The target was the ascorbate-specific PTS system EIIA component from Faecalicoccus.

Target sequence: MGDCLFDSNTIQVMDHIDSLSEGIELGAKLLLDNGYTESSYSAALLRNFEEYGSKFMVSPFIILPHARPEQGVLKSGISIILLQQSFYYRECNEPIRLIVILAAQDSKTHLRYLKTLSEIFMNEQKLKRILSSHTKEQLYMELTDC

Starting antibody Fv: VH: QVQLQESGPGLVKPSETLSLTCTVSGFFIIAALLHWVRQAPGKGLEWLGVILLFGYAVYNTPFTSRLTISVDTSKNQFSLKLSSVTAADTAVYYCARSLLDEEFHWGQGTLVTVSS VL: EIVLTQSPDFQSVTPKEKVTITCRASQSVGSSLHWYQQKPDQSPKLLIKHASTLESGIPSRFSGSGSGTDFTLTINSLEAEDAATYYCQQDRSPRLTFGQGTKLEIK

In silico complex, binder last:
């Protein structure tokens, strides 16, 4: 059952990106424009990316940028950008296809979101279907089991 | 409070598999990067590998053929298996966790001796 | 692989002196460089995080500086309990590396 961690308005499919900062900016904008975060959170995400680099790469294909709640989370939410073409970040050899930005109001919510994401992304068949999505609607259905 | 505790046999015979478990409390292992580090007697710290947030393991290059690191999220545990051990694998083994932009937390360490 | 090279490997020091230990990275690690103290038969203890931030409970005589490739740990007035081995460690990526260690002894 697709319980409501995901908002179709914060999910996007793109052909490619020219830099990982671009992908993070776009994912942050989805959260900002839909009332999940303030612009200060977007700035914090980019600063953290610059400081921590590929440490955000949390599994094959997936990068999980995040920042502390006090840096601008208004309500808890997740944005997801699926890339049709892999992006290779120079500090690691693994392709990036999913940019998943997590904005959680507190550590309990943060943990709940990570638990749900792990159930989805550790499922090899589910991850393959997610990565094979071509539209926002397909991606949303795979994330919510619809 | 974050706590990590290594457990497993203190003595392993050459050519066998060294197996250790790290039991964690105070956080869920899916919320952290989970590492194994070792230190041979009188030597420096040696990073063995990490489990990323969703269970994918990255290994230090010399160990890729012998090392398996895995996670059991239901038990809040992660483990190390190192095959074909020799006396050179005698060390104190530490589990540790790191978070984005937070400090590295170490377990207490457990000595494993490889001896016939 | 990011190689961390510490200097010196060993130093014999007099109490109250200023001690400087350096760590040089083979490529930039930004501020993702941390300093640990390890005493015999103990696990490593974090002293300085993110190049210059003093960990809670660590005496103010310890300080860290640097960014990018060149980092320094300073002990401004060495005390007897500071005899230990010191390690730098980077986590710019999940693939960690440690410096080879610097052993400090009291004269």
């Amino acid at each position: 059952m697709g319980d409501c961690l995901f908002d179709s308005n914060t999910i996007q499919v793109m052909d490619h990106i020219d830099s990982l900062s671009e992908g993070i900016e776009l994912g942050a904008k989805l959260l900002l424009d839909n009332g999940y975060t303030e612009s200060s959170y977007s700035a914090a995400l980019l600063r953290n990316f610059e400081e921590y680099g590929s440490k955000f790469m949390v599994s094959p294909f997936i990068i999980l940028p995040h920042a502390r709640p006090e840096q601008g989370v208004l309500k808890s939410g997740i944005s997801i950008i699926l890339l049709q073409q892999s992006f290779y970040y120079r500090e690691c050899n693994e392709p990036i296809r999913l940019i998943v930005i997590l904005a959680a109001q507190d550590s309990k919510t943060h943990l709940r979101y990570l638990k749900t994401l792990s159930e989805i992304f550790m499922n090899e068949q589910k991850l393959k279907r997610i990565l094979s999505s071509h539209t926002k609607e397909q991606l949303y259905m795979e994330l919510t089991d619809c | 409070q974050v706590q990590l505790q290594e457990s497993g046999p203190g003595l392993v015979k050459p050519s066998e598999t060294l197996s250790l478990t790290c039991t964690v409390s105070g956080f869920f292992i899916i919320a952290a990067l989970l590492h194994w580090v070792r230190q041979a007697p009188g030597k420096g710290l040696e990073w063995l590998g990490v489990i990323l947030l969703f269970g994918y393991a990255v290994y230090n290059t010399p160990f890729t053929s012998r090392l398996t690191i895995s996670v059991d999220t239901s038990k809040n545990q992660f483990s190390l298996k190192l095959s074909s051990v020799t006396a050179a694998d005698t060390a104190v083994y530490y589990c540790a966790r790191s978070l984005l932009d937070e400090e590295f937390h170490w377990g207490q360490g457990t000595l494993v001796t490889v001896s016939s | 692989e990011i190689v961390l090279t510490q200097s010196p490997d060993f130093q014999s020091v007099t109490p109250k002196e200023k001690v400087t230990i350096t760590c040089r990275a083979s490529q930039s690690v930004g501020s993702s460089l941390h300093w640990y103290q390890q005493k015999p038969d103990q696990s490593p203890k974090l002293l300085i995080k993110h190049a210059s931030t003093l960990e809670s409970g660590i005496p103010s005589r310890f300080s860290g500086s640097g960014s990018g490739t060149d980092f320094t740990l300073t002990i401004n007035s060495l005390e007897a309990e500071d005899a230990a081995t010191y390690y730098c460690q980077q986590d710019r990526s999940p693939r960690l590396t440690f410096g080879q260690g610097t052993k400090l002894e009291i004269k």

Every structure and outcome described here was computed, and none was measured.

The first design carried L:p.Ser93Lys and left predicted affinity essentially unchanged. (L: and H: mark the antibody's light and heavy chains, each numbered sequentially; residues without a prefix are the target's.) In CDR-L3, L:Ser93 only grazed Ser54, and the lysine did no more. Elsewhere, H:Leu100 lost contact with Lys55 and H:Asp101 with Tyr52, at no evident cost. The added charge found no partner, and the starting antibody remained the current lead.

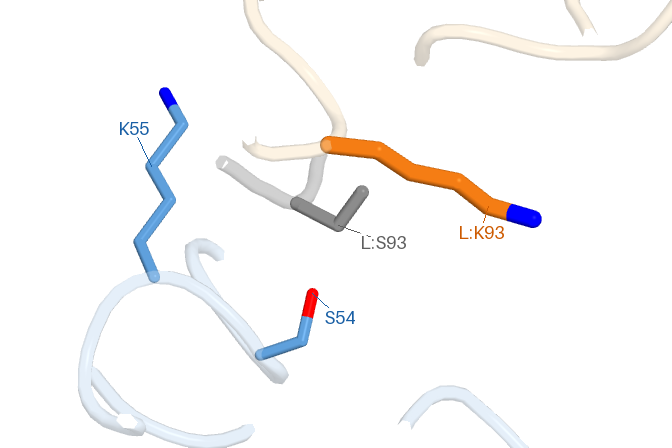
L:p.Ser93Lys beside Ser54 and Lys55, with the old side chain in gray, the new one in orange and target residues in blue. Throughout, dashed lines are the polar contacts of just the one model drawn; only those that persist from model to model count as bonds in the text.

The change H:p.Asp101Lys, in CDR-H3, was predicted to destabilize the complex severely. The aspartate had rested against Tyr52 and formed a salt bridge with Arg68. The lysine could not be placed reliably, so its contacts were unknown. A likely explanation was that reversing the charge turned an attraction to Arg68 into a repulsion. The change was dropped.

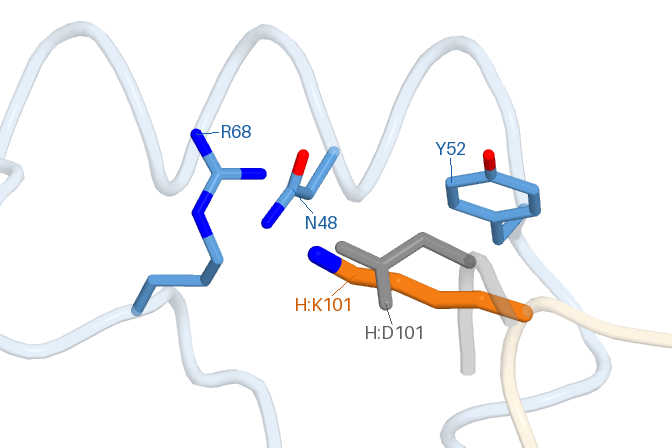
H:p.Asp101Lys with the target's Asn48, Tyr52 and Arg68.

With H:p.Asp101Met at the same position, predicted affinity rose. Methionine gave up the salt bridge but kept the contact with Tyr52 and also reached Asn48, Phe56 and His66. The neighboring H:Glu102 now paired with Arg68, while H:Tyr56 lost a hydrogen bond to Glu94. A flexible, nonpolar side chain appeared to suit this largely aromatic patch, and the replacement salt bridge may have eased the exchange. This design became the current lead.

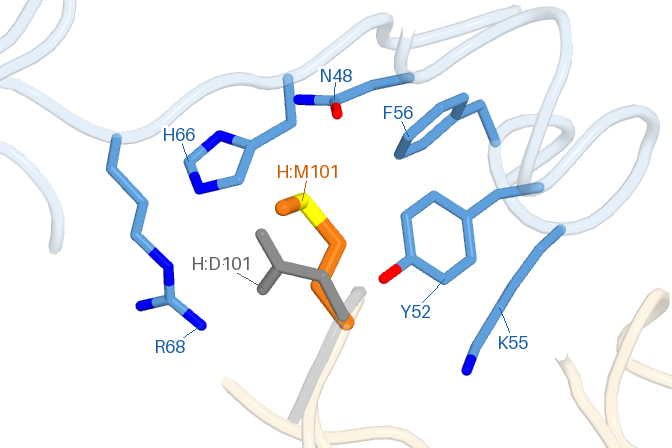
H:p.Asp101Met among Asn48, Tyr52, Phe56, His66 and Arg68.

The next design combined H:p.Leu53Pro in CDR-H2 with H:p.Leu100Pro in CDR-H3, and it outperformed the current lead in silico. H:Pro53 lay against Val58, as the leucine had. H:Leu100 had touched Phe56 and Val58, whereas H:Pro100 touched Lys55 and Phe56. Nearby, H:Phe54 gained a backbone-to-backbone hydrogen bond with Val58 and exchanged its contact with Ile62 for one with Met122. H:Met101 lost His66, and the salt bridge from H:Glu102 to Arg68 disappeared.

Proline restricts the backbone, so it may have held one or both loops in a favorable shape. Because the changes came together, neither could be credited alone. Both were carried forward.

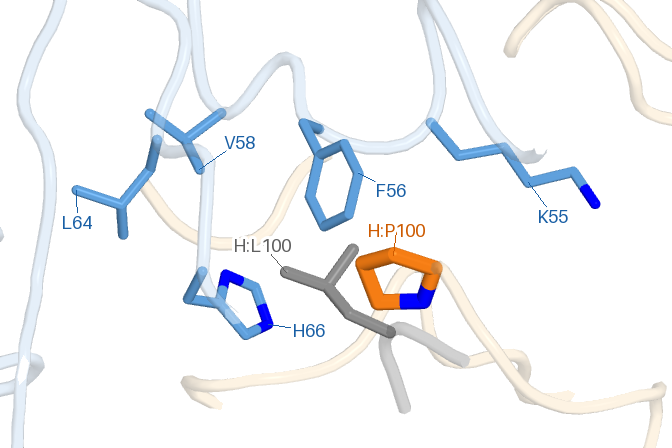
H:p.Leu100Pro with Lys55, Phe56, Val58, Leu64 and His66.

In CDR-L3, L:p.Pro94Leu was predicted to stabilize the complex. The proline had touched Ser54. Leucine kept that contact, reached Cys92 and formed a backbone-to-backbone hydrogen bond with Glu91. Elsewhere, H:Leu52 gained Met57, H:Ile30 lost Ser118, and L:Arg92 lost a hydrogen bond to the backbone of Glu51. Unlike proline, leucine has a backbone NH and more freedom to turn, either of which could have allowed the new main-chain pairing. The change joined the current lead.

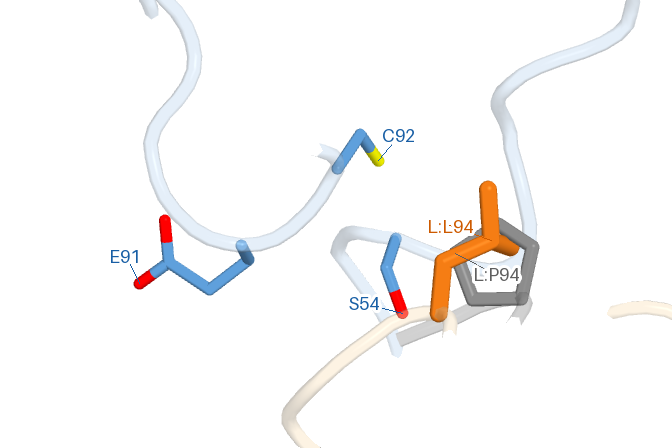
L:p.Pro94Leu near Ser54, Glu91 and Cys92.

Predicted affinity fell with H:p.Met101Val. Methionine had spanned Asn48, Tyr52 and Phe56, but valine reached only Tyr52. In the light chain, L:Arg92 lost its hydrogen bond to the backbone of Glu50, and L:Leu94 lost Cys92. Valine is nonpolar too, but short and branched near the backbone, which suggested that this site rewarded reach as well as hydrophobicity. Methionine was retained.

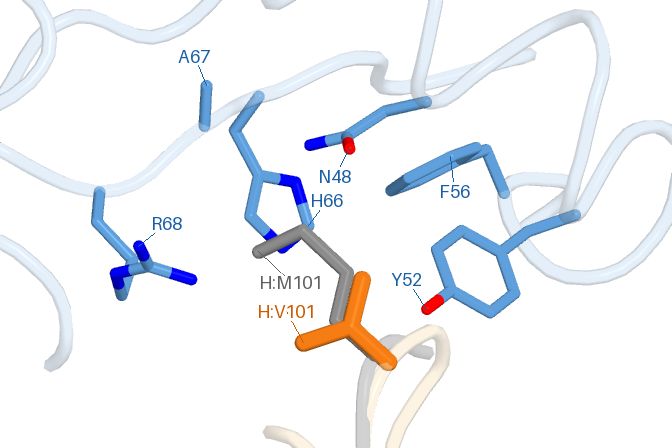
H:p.Met101Val with Asn48, Tyr52, Phe56 and the loop residues His66 to Arg68.

The design carrying H:p.Phe54Ile, in CDR-H2, underperformed in silico. Phenylalanine had lain between Val58 and the helical residues Leu117, Ser118, Phe121 and Met122. Isoleucine kept Val58, Ser118 and Phe121 and made a backbone hydrogen bond to Ser118, but it lost Leu117, Met122 and the main-chain bond with Val58. A hydrogen bond from H:Tyr56 to Glu94, present again in the model of the current lead, also went. The smaller side chain probably could not cover this hydrophobic surface as the ring did, and it was not kept.

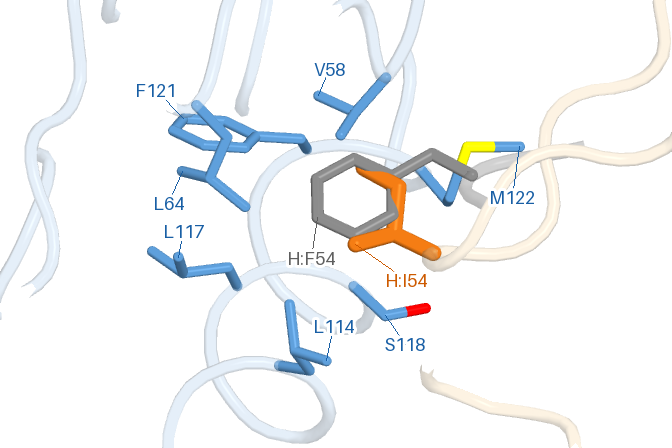
H:p.Phe54Ile among Val58, Leu117, Ser118, Phe121 and Met122.

One position earlier, H:p.Pro53Met was predicted to be very harmful. Methionine preserved the proline's contact with Val58 and added Leu114. Across the interface, however, L:Leu94 lost Cys92, and L:Arg92 came close to the similarly charged Arg90. The local contacts did not explain so large a loss, although a change in loop shape or in the seating of the antibody might have. The current lead kept its proline.

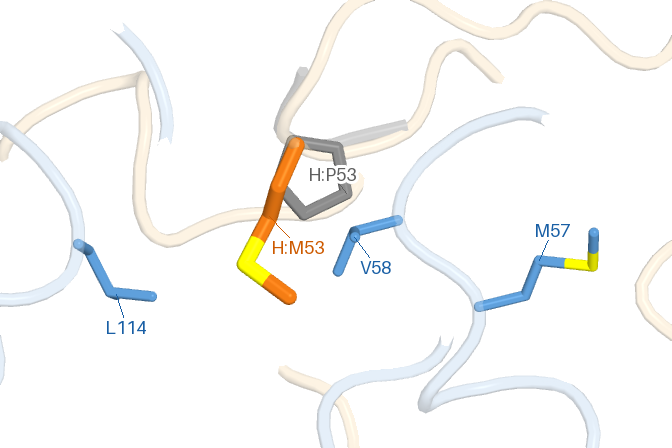
H:p.Pro53Met beside Met57, Val58 and Leu114.

When H:p.Leu52Phe in CDR-H2 was paired with H:p.Met101Val, predicted affinity decreased sharply. H:Phe52 touched Met57 and Val58 just as the leucine had, and H:Val101 again held only Tyr52. L:Arg92 lost its hydrogen bonds with Glu50 and Ser54 and approached Arg90, while L:Leu94 lost Ser54. Valine alone had done less damage to the same lead, so the phenylalanine probably added to the penalty, perhaps because its bulk shifted the antibody without finding new partners. Neither change was adopted.

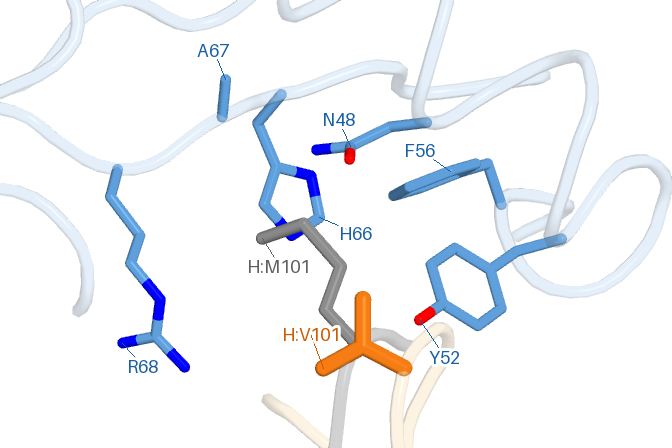
H:p.Met101Val, one of the paired changes, with Asn48, Tyr52, Phe56, His66, Ala67 and Arg68.

The change H:p.Leu99Ala, in CDR-H3, was predicted to be helpful. Both leucine and alanine made only glancing contact with Lys55, and the differences appeared at other positions. H:Met101 let go of Phe56 but regained His66 and formed a backbone hydrogen bond to Arg68, and H:Ile30 gained Leu114. The benefit therefore seemed indirect, with the smaller side chain possibly letting the loop settle differently against the target. This design became the current lead.

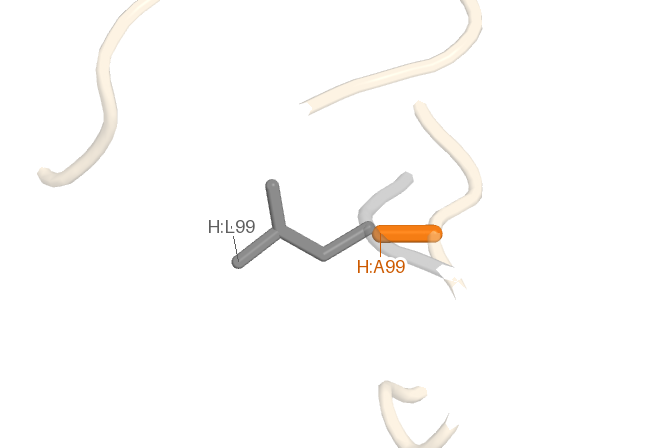
H:p.Leu99Ala, with no target residue near enough to be drawn.

Back in CDR-L3, L:p.Leu94His was predicted to destabilize the complex. Leucine had supplied the main-chain hydrogen bond with Glu91 and the contact with Cys92. Histidine made neither and leaned on Met57 instead. Since histidine also has a backbone NH, merely replacing the original proline was apparently not enough to secure that bond; the nonpolar fit of leucine probably helped position it. Leucine stayed.

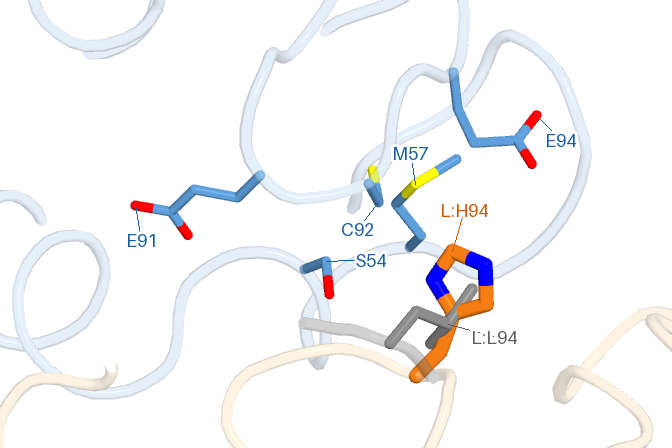
L:p.Leu94His with Ser54, Met57, Glu91 and Cys92.

With H:p.Phe54Arg, predicted affinity fell steeply. Of the ring's partners, arginine kept Met122 but lost the packing against Val58, Leu117, Ser118 and Phe121, along with the main-chain bond to Val58. It touched Ser59, hydrogen-bonded to the backbone of Phe121 and formed a salt bridge with Glu124. H:Ile30, H:Tyr56 and L:Leu94 gained contacts too. These additions apparently could not repay the loss of a ring on a hydrophobic surface, in line with the isoleucine result, and the change was discarded.

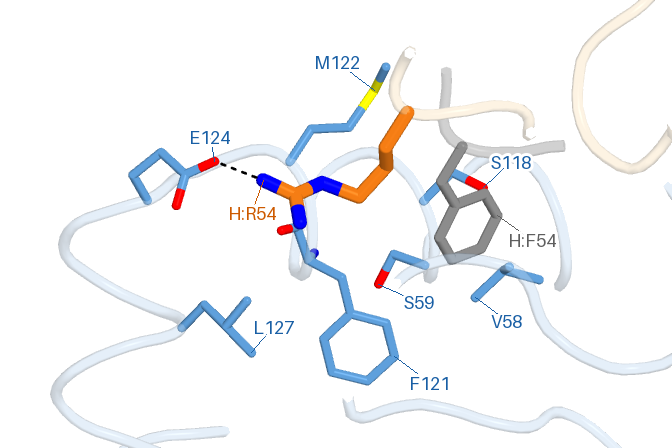
H:p.Phe54Arg among Val58, Ser59, Ser118, Phe121, Met122 and Glu124.

The design with H:p.Pro100Tyr underperformed the current lead in silico by a wide margin. Proline had sat against Lys55 and Phe56. Tyrosine left Lys55 and spread across Asn48, Tyr52, Phe56 and His66, while H:Met101 lost Asn48, His66 and Ala67. L:Leu94 picked up Met57. The large ring seemed to compete with its own neighbor for the same patch, and removing the proline may also have loosened the loop. Proline was retained.

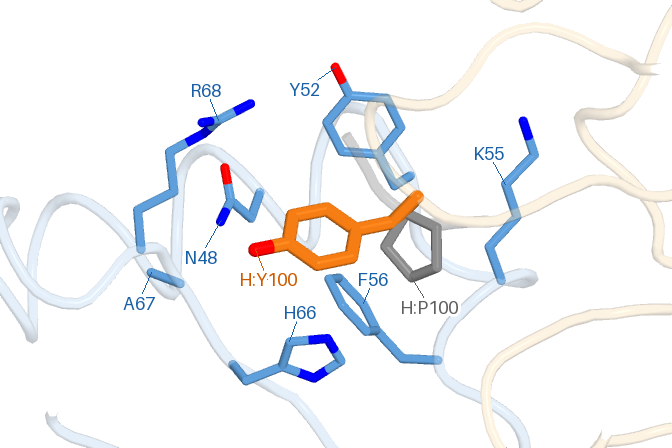
H:p.Pro100Tyr with Asn48, Tyr52, Lys55, Phe56, His66 and Ala67.

Together, L:p.Arg92Glu and L:p.Ser93Glu decreased predicted affinity. L:Arg92 had formed a salt bridge with Glu91 and hydrogen bonds with Ser54 and the backbone of Glu50, and in the current lead L:Ser93 had bonded to the backbone of Glu91. L:Glu92 instead lay against Arg90 and formed a salt bridge with it, while L:Glu93 merely brushed Ser54 and Arg90. L:Leu94 also lost Cys92. The new charge pair probably did not make up for the lost polar network, though the cost could not be divided between the changes. Neither was kept.

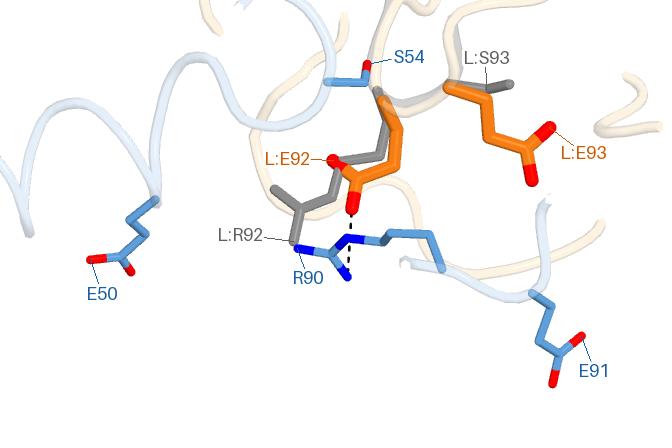
L:p.Arg92Glu and L:p.Ser93Glu near Glu50, Ser54, Arg90 and Glu91.

The best design overall therefore carried H:p.Leu53Pro, H:p.Leu99Ala, H:p.Leu100Pro, H:p.Asp101Met and L:p.Pro94Leu. It far outperformed the starting antibody in silico, and its interface was modelled with confidence.

Final antibody Fv: VH: QVQLQESGPGLVKPSETLSLTCTVSGFFIIAALLHWVRQAPGKGLEWLGVILPFGYAVYNTPFTSRLTISVDTSKNQFSLKLSSVTAADTAVYYCARSAPMEEFHWGQGTLVTVSS VL: EIVLTQSPDFQSVTPKEKVTITCRASQSVGSSLHWYQQKPDQSPKLLIKHASTLESGIPSRFSGSGSGTDFTLTINSLEAEDAATYYCQQDRSLRLTFGQGTKLEIK

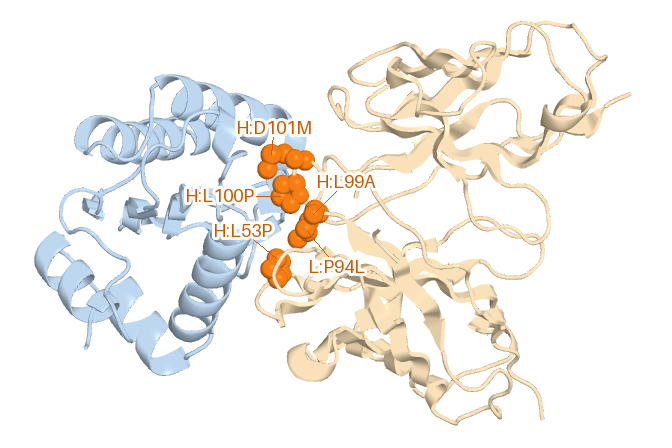
The whole final complex, with the target in pale blue, the antibody in pale orange and the side chains that differ from the start as orange spheres.

Against this target, the predictions favored nonpolar heavy-chain anchors beside a largely polar light-chain contact. H:Phe54 did best as an aromatic ring between Val58 and the helix bearing Leu117, Phe121 and Met122. H:Met101 offered the long, flexible, uncharged side chain preferred near Asn48, Tyr52 and His66. Around these anchors, the models favored H:Leu52, a small H:Ala99, and the compact, rigid H:Pro53 and H:Pro100. In the light chain they favored L:Leu94 against Cys92, with its backbone paired to Glu91, and the polar network of L:Arg92 and L:Ser93. H:Phe28 on Leu111, H:Ile30 on Leu114 and Lys115, H:Tyr56 on Pro60, and H:Leu33 and L:Asp91 at Lys55 completed the modelled interface but were never varied.

The predictions argued against placing a positive charge or a shorter branched side chain at either anchor, against bulkier replacements for H:Pro53, H:Pro100 and probably H:Leu52, against histidine in place of L:Leu94, and against making L:Arg92 and L:Ser93 both acidic. A new contact or salt bridge was not enough when it came at the expense of the anchors or the hydrogen bonds around Glu91.